Tuning a minibinder against the HolC subunit of DNA polymerase III

The target was HolC, the chi subunit of DNA polymerase III, from Betaproteobacteria. Its sequence, possibly a single domain: MTRVEFFFNVPDKLAKVAELCDRAVAKRRQLTIFTQDDVMSANVQALLWQHSATSFLPSAYPGSPEQDDVAIIVDKEGTQLLQDDILINLKAEHPPFFSRFKYLVELVGADDADKALARARYKFYRDRGYQIKSTDESAS

The starting binder, an 82-residue helical minibinder: SKEEAYEAFKGLSKEQLEKELAQAKKPLKNQQAALKKYAEESKKTESKKEIAKIGRLSKLVKRHMKTTKEEIDVLKELLKQQ

Predicted structure:
Amino acid sequence: MTRVEFFFNVPDKLAKVAELCDRAVAKRRQLTIFTQDDVMSANVQALLWQHSATSFLPSAYPGSPEQDDVAIIVDKEGTQLLQDDILINLKAEHPPFFSRFKYLVELVGADDADKALARARYKFYRDRGYQIKSTDESAS
Amino acid sequence: SKEEAYEAFKGLSKEQLEKELAQAKKPLKNQQAALKKYAEESKKTESKKEIAKIGRLSKLVKRHMKTTKEEIDVLKELLKQQ
Repeated sequence: MTRVEFFFNVPDKLAKVAELCDRAVAKRRQLTIFTQDDVMSANVQALLWQHSATSFLPSAYPGSPEQDDVAIIVDKEGTQLLQDDILINLKAEHPPFFSRFKYLVELVGADDADKALARARYKFYRDRGYQIKSTDESAS
Repeated sequence: SKEEAYEAFKGLSKEQLEKELAQAKKPLKNQQAALKKYAEESKKTESKKEIAKIGRLSKLVKRHMKTTKEEIDVLKELLKQQ
């Protein structure tokens, strides 16, 4: 059953994505970053290149020649899933395919509009019997 | 593309453009380091499959470097117009 974790009060969602990717890749895990649009996808890839001066986190889009060579897939469509390990959701709605992954990460910023959308996603998982771990990033 | 970079950065203040230029140089340094590492790894392996994988990753890095260099060029041009 998919493990669900919400990170609350995240001051910079993309910086948190890069941190999670770095930790997961160090443990030989795979990640799919589910993005809203092409602009967000480009920003995620750019930040992964900036994350560490001594390391790099190569990523690819579905359908690219490198899709099987990288640990990190940046996917805005979700129509053909390449992985089944870690899913990071950056969309406003729950990913309909989330249960195909071992671990789902939800990120919630500090603004009220984002919190309201996140409450709907939280309720969706809770109502379906998923155990939800909550982590407050304001204490980190 | 340079056109996409221009649209993304036009209208920024001089201070904002200077910040963006400084930020764009960071990924370029990391991308150059990645290419050097891949070249070294390619020398150490005799696996044909692994050499092909390294080649595909190097091509990926080169595509990102082209985009990064285009952004840097546009940012420098916009700063000259200030």

The site on HolC spanned helices and loops, with aromatic Trp49 and Phe56, polar Gln45, Gln50, Ser52 and Ser59, and acidic Glu66 and Asp69. All structures and binding effects here came from computation rather than laboratory tests. Each mutant was made from, and compared with, the best design so far, called the parent.

As a result of K26H/L60H/H64S, predicted affinity fell. These swaps removed a lysine from helix 2 and made helix 3 more polar, but neither parent nor mutant could be placed reliably on HolC, so no contact explained the loss.

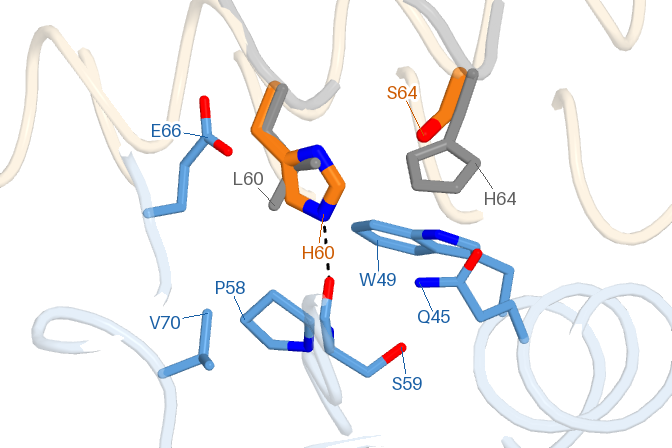
L60H and H64S near target Trp49, Ser59 and Glu66, with old side chains gray, new ones orange and target residues blue. Only one of the repeated predictions is pictured each time, with dashes for its possible hydrogen bonds; the description keeps to bonds found in a majority of the models.

The Q31M/A34Q/R56G mutant's modelled grip was looser than the parent's. Glycine may have destabilized helix 3, though the binding geometry remained uncertain.

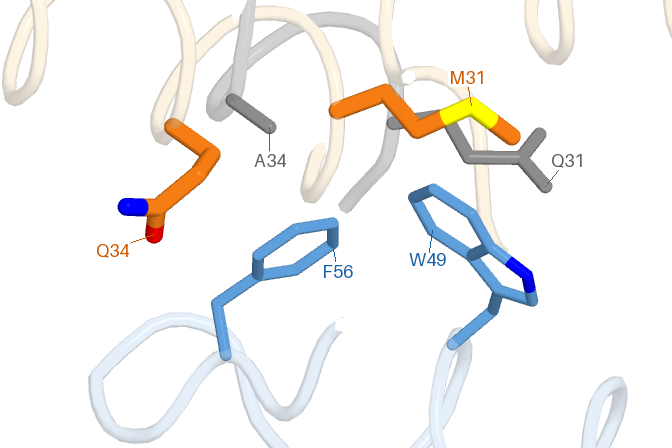
A34Q and Q31M beside target Trp49 and Phe56.

Q23I/K26R/Y38N, all in helix 2, was expected to lower affinity. It added a branched hydrophobic group, kept a positive charge and removed an aromatic ring, again without a trustworthy complex to interpret.

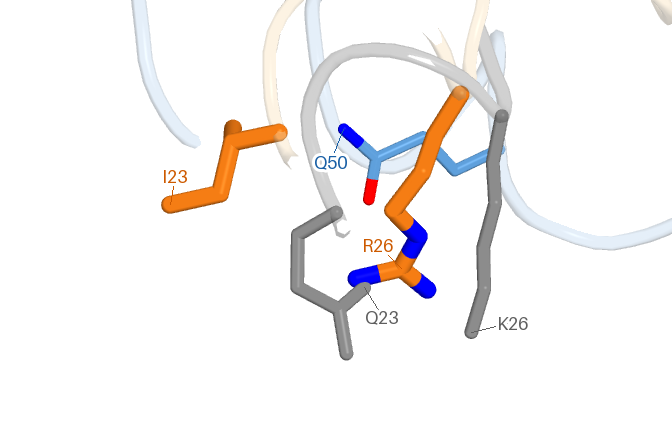
K26R and Q23I near target Gln50.

Where H64Q was made, predicted affinity climbed sharply and a well-defined complex appeared. The new Gln64 in helix 3 hydrogen bonded to target Trp49 and the backbone of target Ser59. Its flexible amide, both donor and acceptor, probably reached partners that histidine's rigid ring could not. This mutant became the parent.

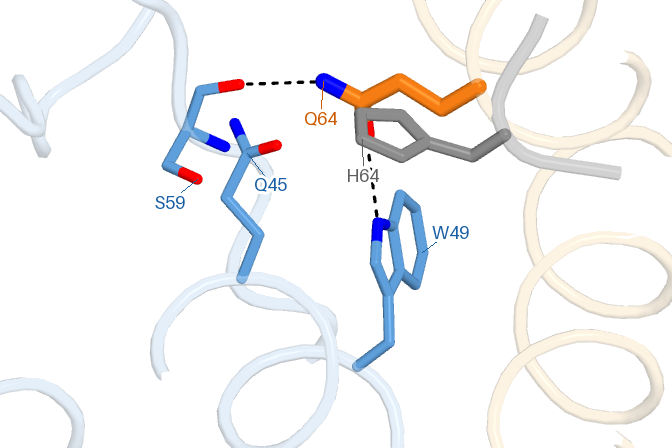
H64Q among target Gln45, Trp49 and Ser59.

P27V/A33I/R63K made the design bind far worse in the model. In helix 2, Val27 kept proline's contact with target Ala46 and added Trp49 and Gln50, while Ile33, like alanine, lay against target Phe56. In helix 3, Lys63 lost arginine's salt bridge to target Glu66. Charge without arginine's reach may have been insufficient, but no swap was isolated.

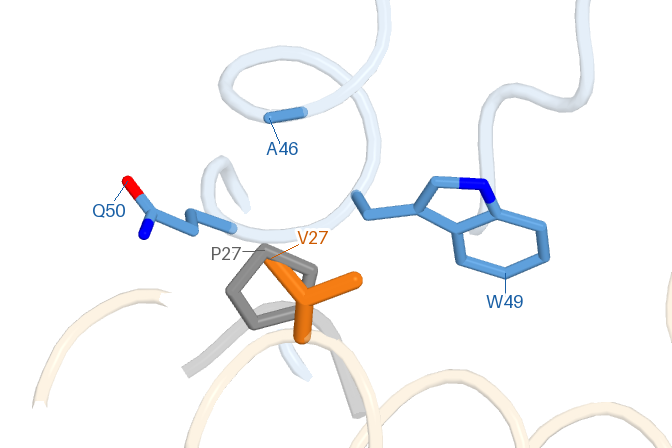
P27V beside target Ala46, Trp49 and Gln50.

In terms of computed binding, K53L was a large step backward. Both side chains rested against target Asp69 from helix 3, so the likely cost was replacing a positive charge with a hydrophobic group beside a carboxylate.

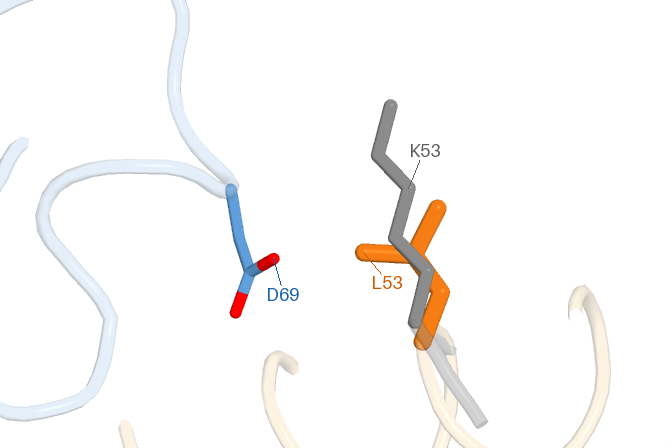
K53L next to target Asp69.

With E20T/Q23D/K37H in helix 2, predicted affinity was gained, and all three swaps were carried forward. Binder position 20 remained without a lasting contact, 23 still grazed target Gln50, and His37 leaned on target Phe56 as lysine had. A ring might suit that aromatic neighbor better, but the contacts did not explain the gain.

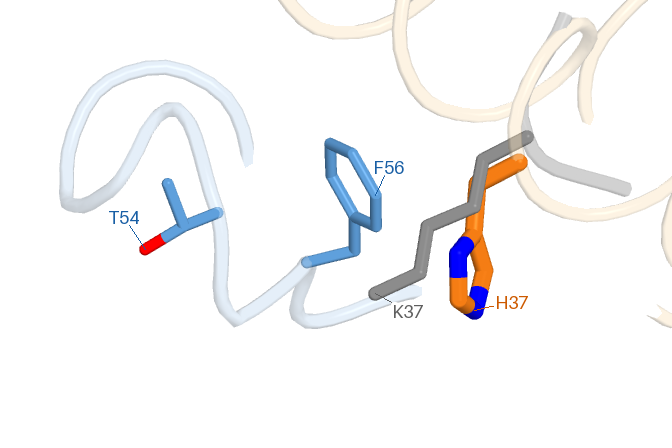
K37H with target Thr54 and Phe56.

The Q31R/L57Q/L60M mutant's predicted hold was far looser, with no dependable placement left. In the parent, Gln31 had lain against target Trp49, Leu57 against target Asp69 and Leu60 against target Glu66. Disturbing the packing of both helices together was perhaps too much.

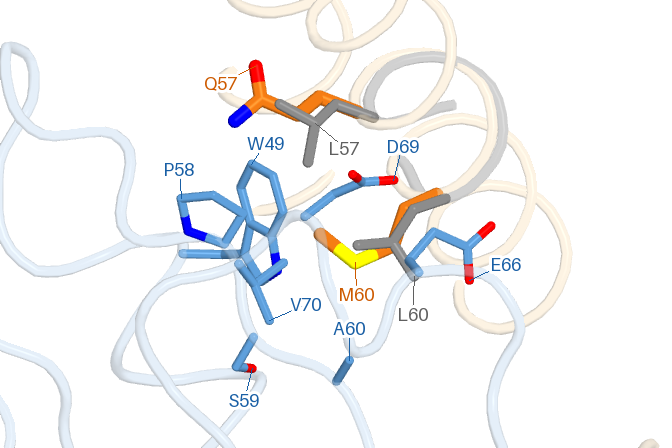
L60M and L57Q near target Trp49, Glu66, Asp69 and Val70.

N30Y/A34Y/L57K was expected to cut affinity severely, and the complex became uncertain. Binder Asn30 had bonded to the backbone of target Trp49, Ala34 had nestled against target Trp49 and Phe56, and Leu57 had met target Asp69. Two tyrosines plausibly overcrowded that close approach.

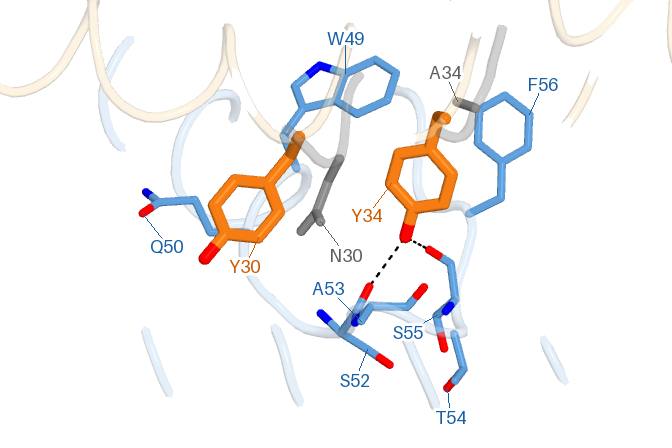
A34Y and N30Y near target Trp49, Ala53 and Phe56.

Where D23Y/Q31E/A34G was introduced, modelled affinity dropped steeply and the binder lost its defined position. Its Asp23 had only brushed target Gln50, whereas Gln31 and Ala34 had both touched target Trp49. A new charge beside that ring, the missing methyl or a floppier helix could each have contributed.

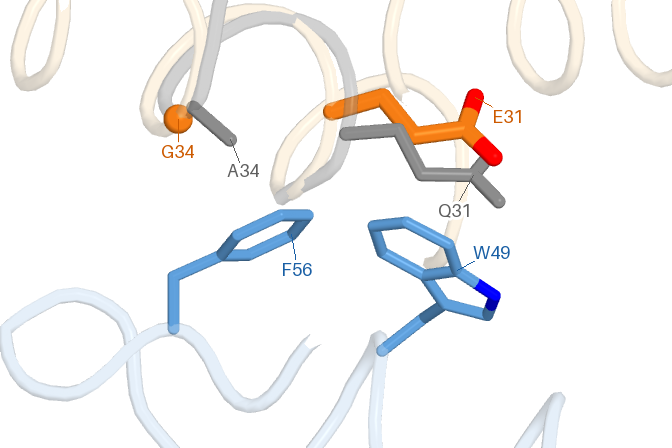
A34G and Q31E beside target Trp49 and Phe56.

K53R/R56D/R63G made predicted binding far worse. Binder Arg53 stayed against target Asp69, but Asp56 turned a salt bridge with that residue into a meeting of like charges, and Gly63 gave up the bridge to target Glu66. Helix 3 apparently no longer complemented the acidic patch.

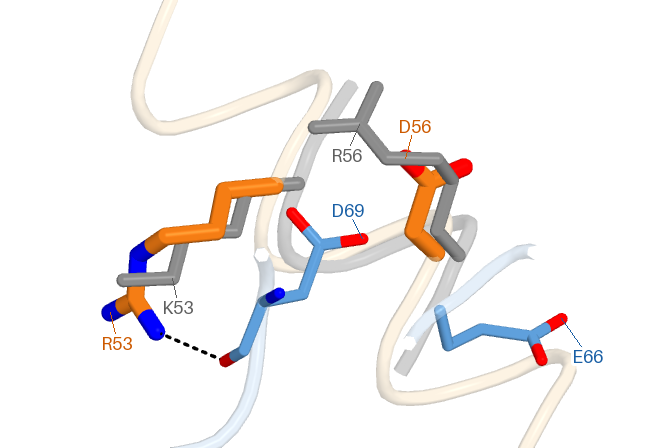
R56D and K53R with target Glu66 and Asp69.

For computed binding, K26S/N30D/R56Y was a major setback, leaving no credible complex. Binder Lys26 had touched target Gln50, and Arg56 had paired with target Asp69. All three swaps made the binder more negative, and Asp30 lacked the side-chain donor that asparagine probably offered the target's Trp49 backbone.

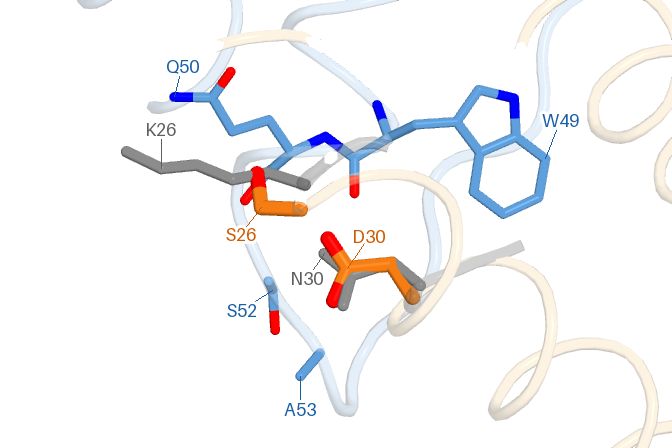
N30D and K26S laid onto the parent's pose, near target Trp49, Gln50, Ser52 and Ala53.

As a result of H37W/Y38M/K53H, much predicted affinity was lost. Binder Trp37 stayed on target Phe56, Met38 joined it where tyrosine had grazed target Pro58, and His53 added a hydrogen bond to target Asp69. However, binder Pro27, Asn30 and Ala33 lost packing against target Ala46, Trp49 and Phe56, respectively. That loosening, or histidine's weaker charge, may have outweighed the new contacts.

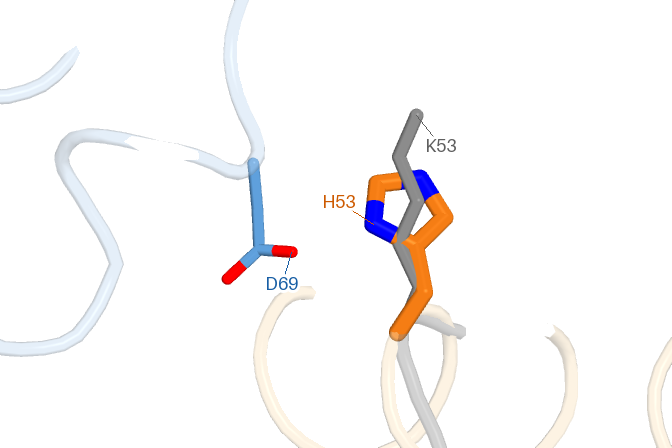
K53H next to target Asp69.

The Q31V/A34M/R63E mutant's modelled grip was far looser. Val31 and Met34 kept their aromatic partners, but Glu63 faced target Glu66 with a like charge instead of a salt bridge. The binder shifted, picking up some contacts while losing others, including its Asn30 bond to the target's Trp49 backbone. Repulsion and added bulk were both plausible causes.

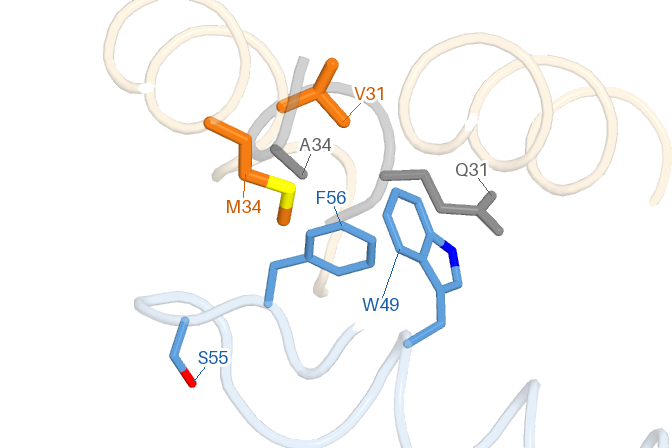
A34M and Q31V near target Trp49, Ser55 and Phe56.

G11N was expected to leave affinity about the same. Neither residue in this binder loop engaged HolC consistently, and the parent was retained.

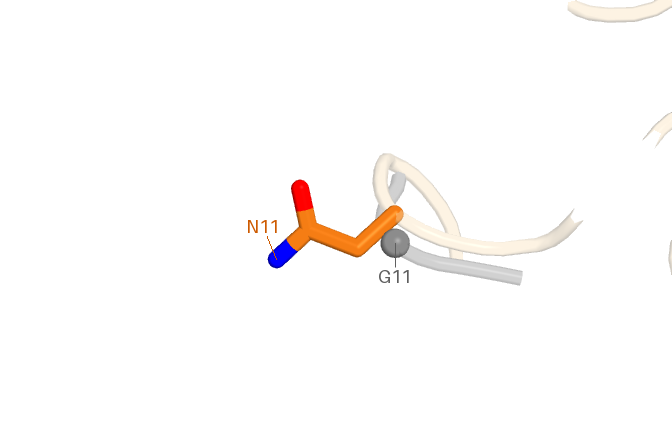
G11N, with no target residue close enough to draw.

Where E7Q/P27G/E71Y was made, predicted affinity rose, giving a new parent. Position 7 in helix 1 stayed off the interface, while Tyr71 in helix 3 gained a faint contact with target Ala42. Pro27 had rested on target Ala46 and Gln50, whereas Gly27 only skimmed target Trp49 and Gln50. Binder Lys26 and Asn30 also lost some packing, so the contacts offered no clear explanation.

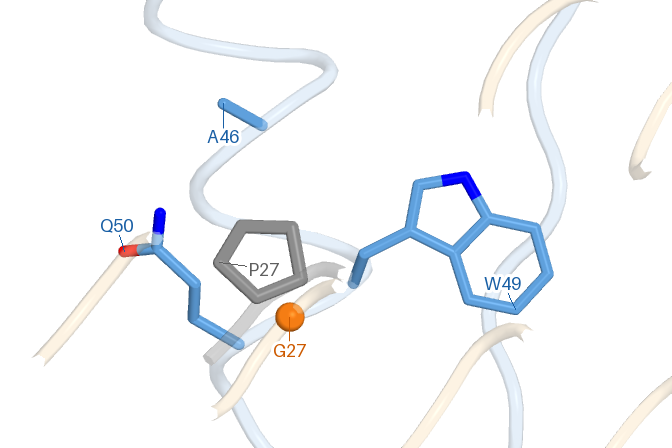
P27G beside target Ala46, Trp49 and Gln50.

G27E/N30L/A33I made the design bind far worse in the prediction. Glu27 settled against target Ala46 and Trp49, and Ile33 stayed on target Phe56. Leu30 touched target Gln50 and Ala53 but forfeited asparagine's hydrogen bonds to the backbones of target Trp49 and Ser52, while binder Gln64 lost its bond to target Gln45. Extra packing seemingly could not replace those polar links.

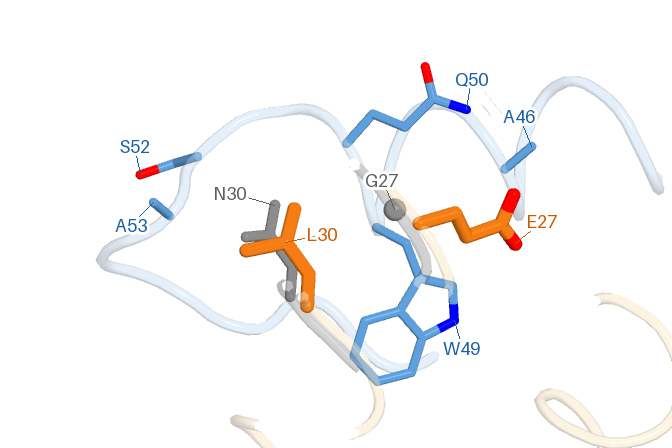
N30L and G27E near target Ala46, Trp49, Gln50, Ser52 and Ala53.

The best design overall carried E7Q/E20T/Q23D/P27G/K37H/H64Q/E71Y and was predicted to bind far better than the start, through a confidently modelled interface. Its sequence: SKEEAYQAFKGLSKEQLEKTLADAKKGLKNQQAALKHYAEESKKTESKKEIAKIGRLSKLVKRQMKTTKEYIDVLKELLKQQ

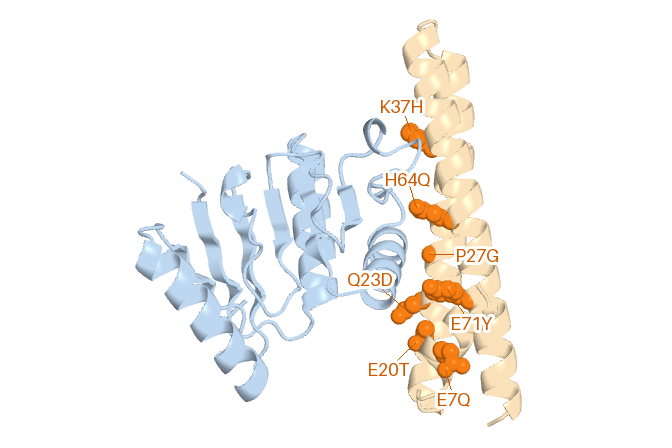
The final complex, with the target pale blue, the binder pale orange and side chains differing from the start as orange spheres.

The predictions favored amides at two binder positions: Gln64, bonding to target Gln45, Trp49 and the Ser59 backbone, and Asn30, bonding to the target backbone at Trp49 and Ser52. Only H64Q produced a gain as a lone swap. Around target Trp49 and Phe56, they favored close packing from binder Gln31, His37 and Val61, with small alanines at 33 and 34. Facing target Glu66 and Asp69, they favored positive Lys53, Arg56 and Arg63, supported by Leu57 and Leu60.

The things to avoid, judged mostly from combined swaps, were bulk at binder positions 33 and 34, replacing Asn30 or the leucines, and removing or reversing the positive charges opposite HolC's acidic patch.